Designing a helical minibinder against a MIP18 family-like protein

The target is a MIP18 family-like domain-containing protein from Bacteroidota, and the sequence used here may be just one domain of it.

Target sequence: MIISLTEPYSNEKLKAQQALYNVIDPELFVNVVDLGLIYEIAFGDDDSISVTMTLSTPHCPMGEAITNGVKNALEMTFPGKKADINLTFDPPWSFEMLTEEGRAQLGV

The starting binder has 91 residues: MSAVIMHLILLLNALRLISRNVVNAPPGDRRLIRRKERDFNLAKDRGLRRFDEYEDLVRGDRRDRRDWRRLRREFERVARRMDRFIRRRNQ

Structure prediction before any mutation:
Amino acid sequence: MIISLTEPYSNEKLKAQQALYNVIDPELFVNVVDLGLIYEIAFGDDDSISVTMTLSTPHCPMGEAITNGVKNALEMTFPGKKADINLTFDPPWSFEMLTEEGRAQLGV
Amino acid sequence: MSAVIMHLILLLNALRLISRNVVNAPPGDRRLIRRKERDFNLAKDRGLRRFDEYEDLVRGDRRDRRDWRRLRREFERVARRMDRFIRRRNQ
Repeated sequence: MIISLTEPYSNEKLKAQQALYNVIDPELFVNVVDLGLIYEIAFGDDDSISVTMTLSTPHCPMGEAITNGVKNALEMTFPGKKADINLTFDPPWSFEMLTEEGRAQLGV
Repeated sequence: MSAVIMHLILLLNALRLISRNVVNAPPGDRRLIRRKERDFNLAKDRGLRRFDEYEDLVRGDRRDRRDWRRLRREFERVARRMDRFIRRRNQ
């Protein structure tokens, strides 16, 4: 995920991304940002946070744990805001979405 | 490469990462060592369960079945090597 410093809510988006480094995929033991699972974070004027994200496979049984972890991390970081998770598989996740650090940790 | 096979590759490499963390834990921090060994056991058990669950999903593709078998063998090899390492350290 790339955040422009001139876009609306850029500071909140950067803070959100930083918090998500603490959300760990429980099977891969890598944070969701370095796995490239976060496609978009959007802040609304109505105290809403909308996260568009994916999983490494549609068959992942840990998907609820991961998405709940994202939701909880954002709501802890932004008291008074409600985070909603939009799970998508378009585009499908691939190794290219890993950050440099994620690739290093996973040896791909 | 199918999404299933990509995920199994990630599980194998995650087990390797966790194994390195067990091996490299500071020898004087026994609480940390036990936690890392517990994490390894969880990763091993979850990974083998995921291999079992995915067996049906690869059944229709000869390449994927071959990759599934190869990756499972390697995953089990890493797991056995680490099981021996942990036993020796805990003697």

The site on the target is mostly loop, including P26 to V30 and S56 to M62, with W93 and the helical residues F95, Q105 and L106 alongside. The binder faces it with helices 1 and 2. The structures are models, and computation rather than experiment decides whether a change strengthens, weakens or maintains binding. Every mutation is in the binder, and each trial modifies the running best and is compared with it.

Q: What does M6A/L10Y do to the starting design?

A: Predicted affinity falls sharply, and the variant cannot be placed reliably on the target. In helix 1, M6 rests against target F95, while L10 sits among target L28, W93, F95 and L106. Alanine may leave a gap in this hydrophobic patch, and tyrosine may crowd it.

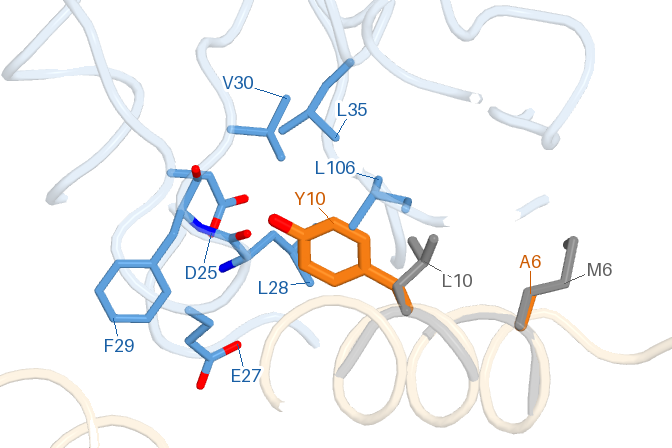
L10Y and M6A laid onto the earlier design's pose near target L28, V30 and L106, with old side chains gray, new ones orange and target residues blue. Throughout, dashed lines are the polar contacts of just the one model drawn; a bond that most other predictions lack is treated as absent in the text.

Q: How does A3Y/L10P/I18N fare?

A: It is a far poorer predicted binder, with no trustworthy pose. A3 only grazes target T57 and P58, but I18 covers target F29, a job less suited to polar asparagine. Proline at position 10 probably also distorts helix 1, since it lacks a backbone NH.

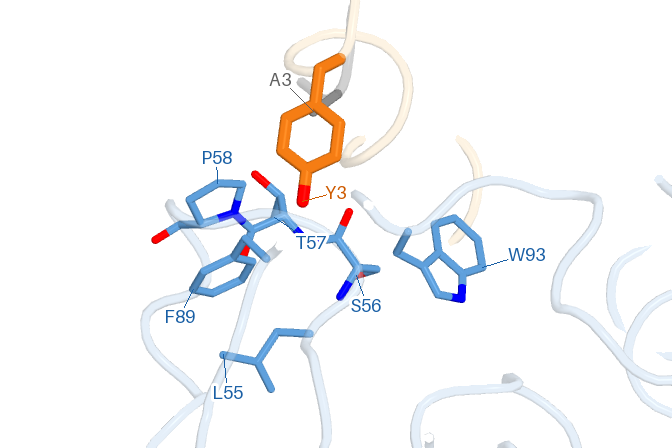
A3Y laid onto the earlier design's pose near target S56, T57 and P58.

Q: What about R20M/L57I?

A: The pair underperforms in silico. Position 20 in helix 1 loses a faint contact with target Q105, while I57 in helix 2 meets target H59 as leucine did. Binder A3, V4 and R50 even gain packing against target T57, H59 and E27, respectively, so the contacts leave this result unexplained.

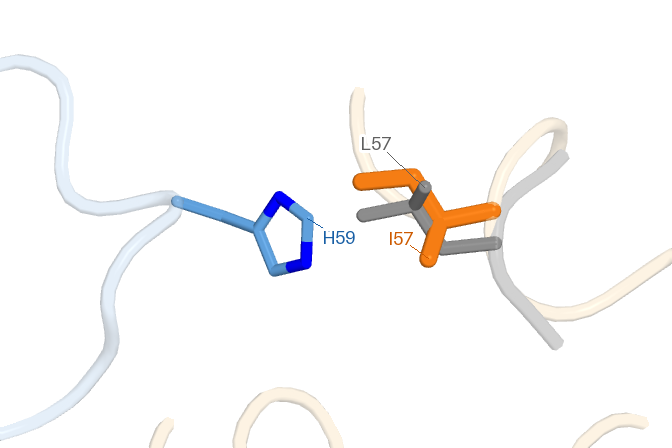
L57I beside target H59.

Q: Where does M6Q/R20H/R50I lead?

A: It brings a large predicted loss and an uncertain pose. R50 in helix 2 forms a salt bridge with target E27 and leans on target P61, and isoleucine cannot supply that charge. Glutamine also puts a polar group where M6 met target F95. Either could matter, as could the change at peripheral R20.

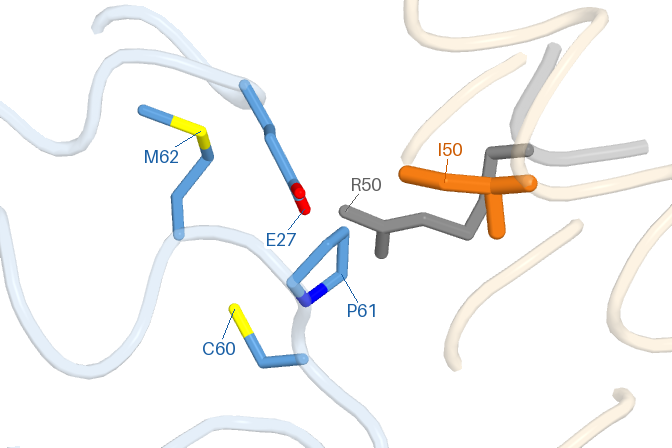
R50I near target E27, P61 and M62.

Q: What happens with H7V/L10Y/A14G?

A: The variant is far inferior by the score, and its placement is unresolved. In helix 1, H7 hydrogen-bonds to target E27, which valine's side chain cannot do. Glycine removes the methyl group that A14 offers target L28 and tends to loosen helices. L10Y may again crowd the hydrophobic patch.

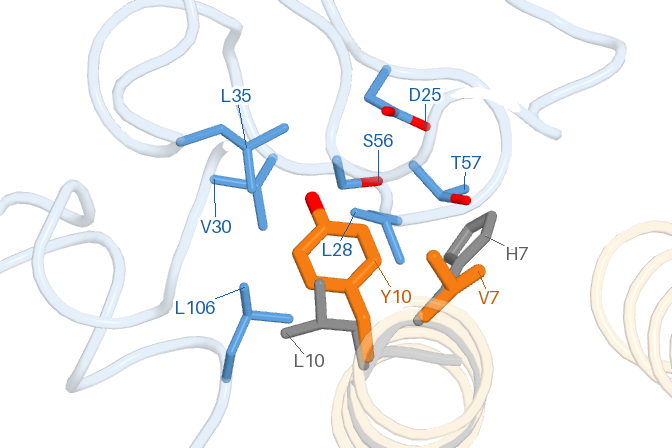
L10Y and H7V laid onto the earlier design's pose near target L28, S56, T57 and L106.

Q: How does L11Y/R50Q compare?

A: Predicted affinity drops steeply, and no dependable pose emerges. L11 in helix 1 lies against target E27 and L28, where tyrosine may be too bulky. Glutamine keeps position 50 polar but removes the charge that paired with E27.

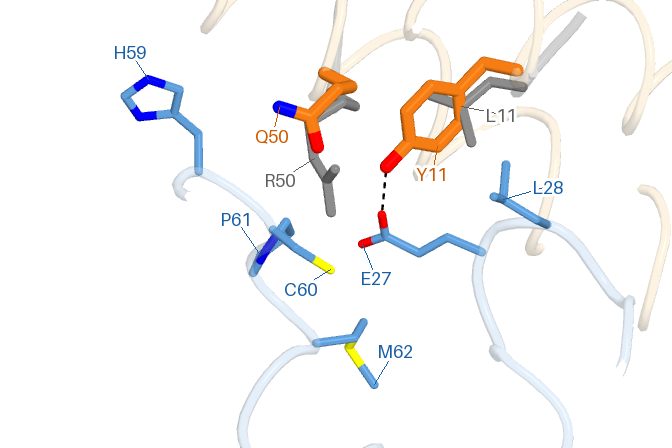
L11Y and R50Q near target E27, L28 and P61.

Q: And L10M/R50L?

A: This pair underperforms badly in silico, also without a reliable pose. Methionine remains hydrophobic, though it is more flexible than the leucine nestled by target W93 and F95. Leucine at position 50 cannot form the salt bridge, so methionine need not be the cause.

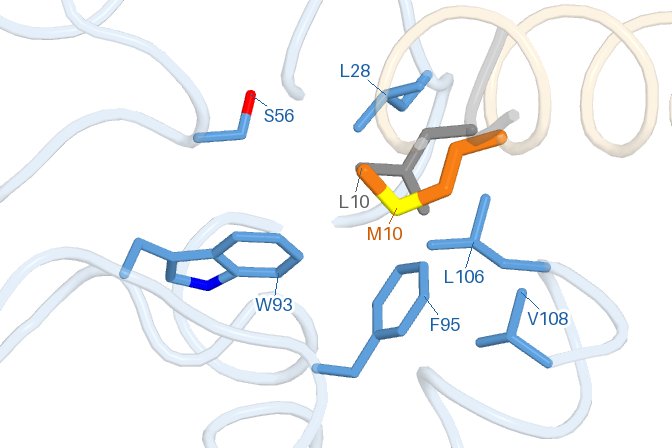
L10M among target L28, W93, F95 and L106.

Q: What comes of N13F/A14P/Y54N?

A: The predicted loss is large, and the binder's position is in doubt. Phenylalanine cannot make the hydrogen bond from N13 to the backbone of target L106, and proline probably kinks helix 1 beside target L28. In helix 2, Y54N removes a ring that lay against target H59.

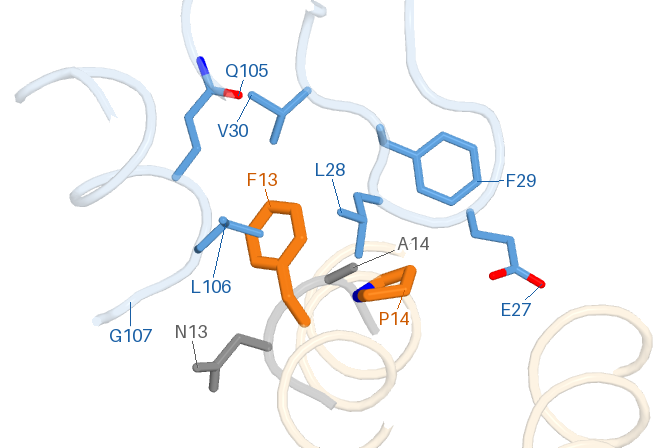
N13F and A14P near target L28, F29, Q105 and L106.

Q: What does A3S/K36E/L57Y do?

A: Predicted affinity rises sharply, and this becomes the running best. Near the start of helix 1, S3 hydrogen-bonds to and nestles against target T57, which alanine only brushed. Y57 keeps the contact with target H59, now with an aromatic ring, while position 36 in helix 2 stays clear of the target.

Binder V4 and R50 gain packing against target H59 and E27, but they also did so with R20M/L57I. The new hydrogen bond and the ring are therefore likelier explanations, though no mutation is tested alone.

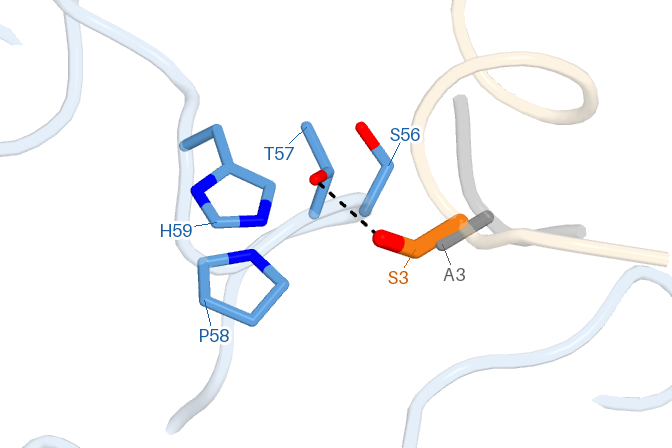
A3S beside target S56, T57, P58 and H59.

Q: How does L10I/L11N/L17V fare on this new background?

A: It is a much poorer predicted binder. I10 keeps leucine's partners, and V17 in helix 1 reaches target L106 as well as Q105. Binder L42 also picks up target F29. However, N11 scarcely reaches target E27 and L28, and binder R50 loses its packing against E27. Thinner coverage of this loop is a plausible cause.

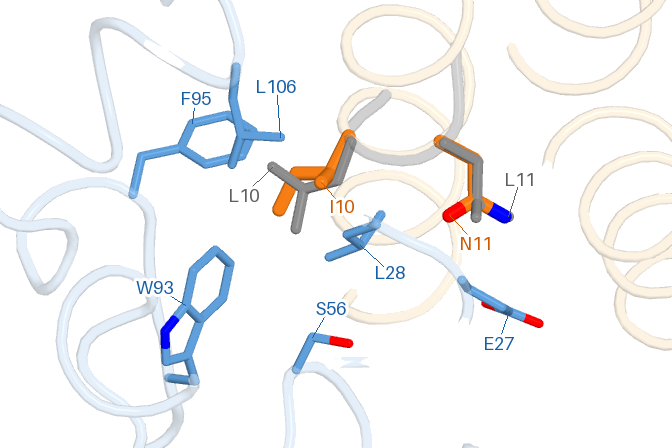
L10I and L11N near target E27, L28, W93 and F95.

Q: What follows from L11K/R50L?

A: It is far inferior by the score, with no credible pose. Lysine places a charge where L11 covered hydrophobic target L28, and leucine abolishes the R50 salt bridge. A positive charge at position 11 apparently does not rescue this pair, despite target E27 nearby.

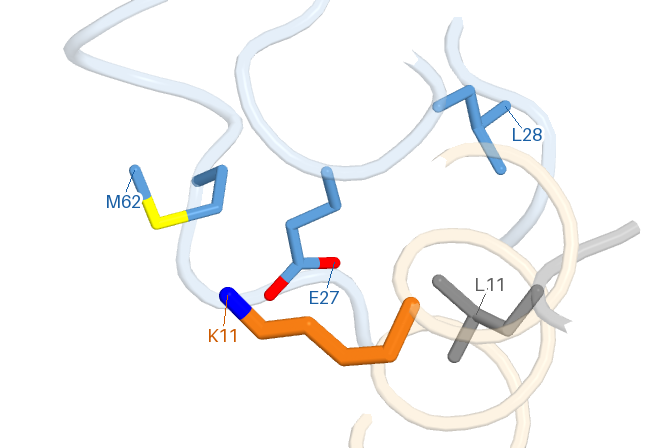
L11K laid onto the earlier design's pose near target E27, L28 and M62.

Q: What about V4M/H7N/I9Q?

A: Predicted affinity falls a long way, and the pose cannot be trusted. Along helix 1, V4 meets target H59, I9 meets target F95, and H7 bonds to target E27 while touching T57 and C60. Asparagine may not reproduce histidine's fit, and glutamine is a less natural partner for F95. The effect of the longer M4 is unclear.

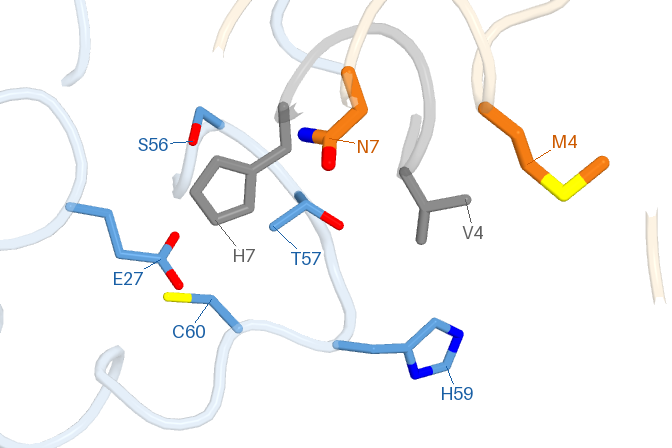
H7N and V4M near target E27, T57, H59 and C60.

Q: How does N41F/R49E/R63E compare?

A: It outperforms the running best in silico and replaces it. Positions 41 and 49 are in helix 2 and position 63 is in helix 3, and none holds a lasting contact with the target before or after. The contacts do not explain the gain, which might reflect the binder's own folding or charge balance.

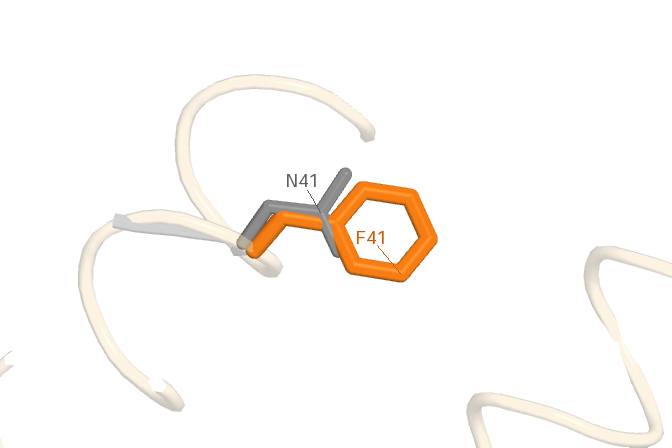
N41F, with no target residue close enough to be drawn.

Q: What happens with L17R/I18L?

A: There is a predicted gain, and both mutations are carried forward. L17 simply rested against target Q105. R17 keeps that contact and hydrogen-bonds to the backbone of target L28, F29 and Q105. Arginine's reach and multiple donors suit exposed carbonyls, and it plausibly ties the two sides of the site together. L18 still covers F29, now joined by binder L42, so the credit may be shared.

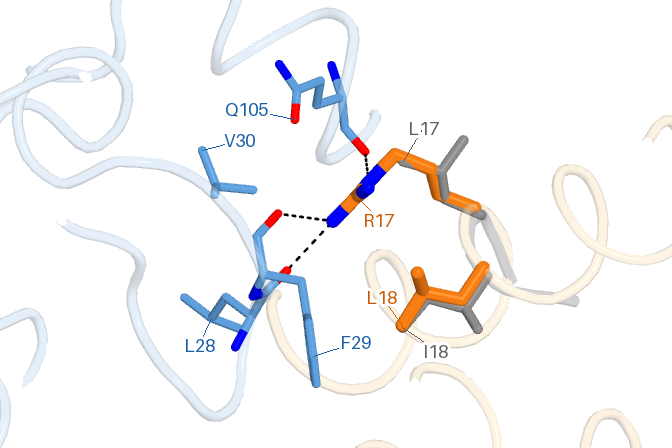
L17R and I18L near target L28, F29, V30 and Q105.

Q: Where does L11A/R50Q/E53D lead?

A: The variant underperforms by a wide margin in silico. A11 loses target E27 and only skims target L28, and Q50 touches E27 without a salt bridge. Position 53 in helix 2 remains marginal to target P61. Binder H7 trades target C60 for packing against E27 and L28 and a hydrogen bond to S56, apparently too little compensation.

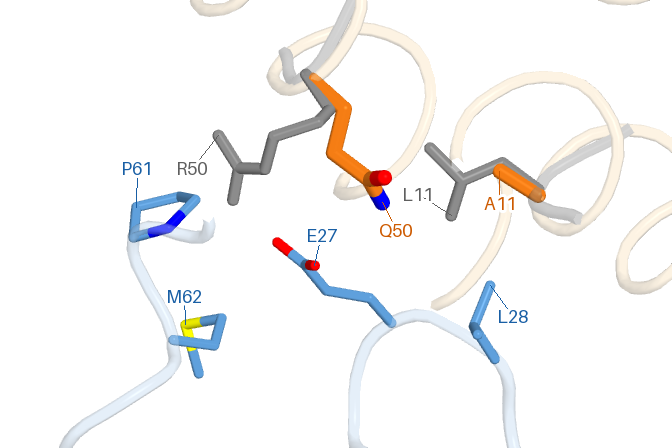
R50Q and L11A near target E27, L28 and P61.

Q: What does V4L/I9T/R17S do?

A: Predicted affinity falls. L4 and T9 still meet target H59 and F95, and binder M6 gains target W93. But S17 bonds only to the backbone of target Q105, giving up L28 and F29, which suggests that arginine's length matters. Binder H7 and L10 also lose touch with target C60 and L106, respectively.

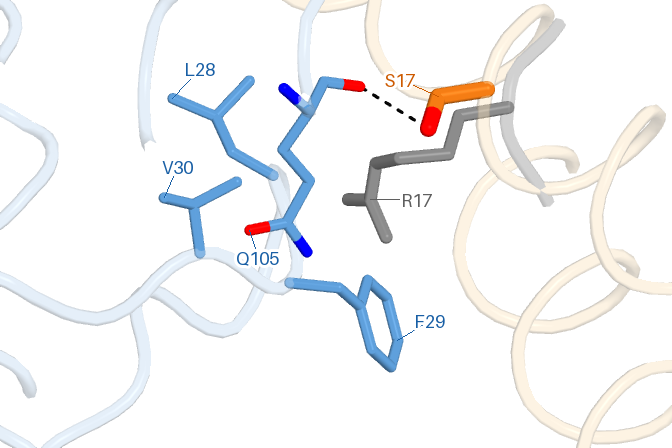
R17S near target L28, F29 and Q105.

Q: How does H7M/N13F/E53Y fare?

A: It is a poorer predicted binder. M7 lies against target E27, L28 and T57, F13 against L106 and V108, and Y53 against P61. Yet the hydrogen bonds from H7 to E27 and from N13 to the L106 backbone disappear, and binder L10 no longer reaches L106. The added nonpolar contact seems not to repay these losses.

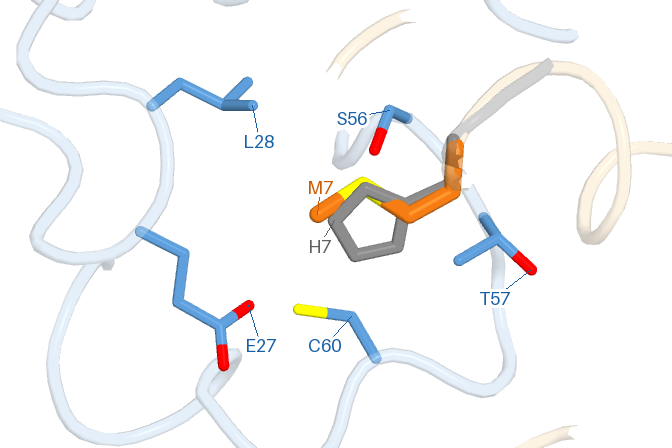
H7M near target E27, L28, T57 and C60.

The best design overall combines A3S/K36E/L57Y, N41F/R49E/R63E and L17R/I18L. It is a far better predicted binder than the start, and its interface is modelled with confidence.

Final sequence: MSSVIMHLILLLNALRRLSRNVVNAPPGDRRLIRREERDFFLAKDRGLERFDEYEDYVRGDREDRRDWRRLRREFERVARRMDRFIRRRNQ

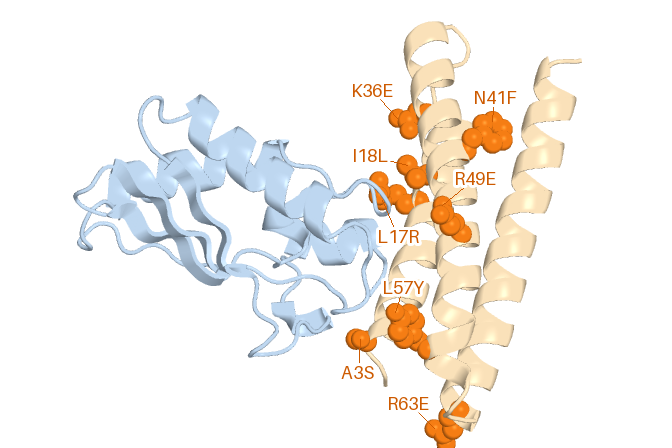
The final complex, with the target pale blue, the binder pale orange and side chains that differ from the start shown as orange spheres.

So what does this target want? Because mutations always came in groups, preferences at single positions remain inferences. The predictions favor a hydrophobic face on helix 1, with binder M6, I9, L10, L11 and a small A14 covering target L28, W93, F95 and L106. Binder L18, L42 and A43 surround target F29, while V4 and the aromatic Y54 and Y57 meet target H59.

Around that packing, they favor well-placed polar groups: binder S3 for target T57, H7 and a positive R50 for target E27, and N13, R17 and R46 for the target's backbone, with a long side chain at position 17. They argue against proline or glycine within helix 1, trading its hydrogen bonds for nonpolar bulk, and replacing L10, L11 or R50, since every variant that altered one of those three shows a large predicted loss.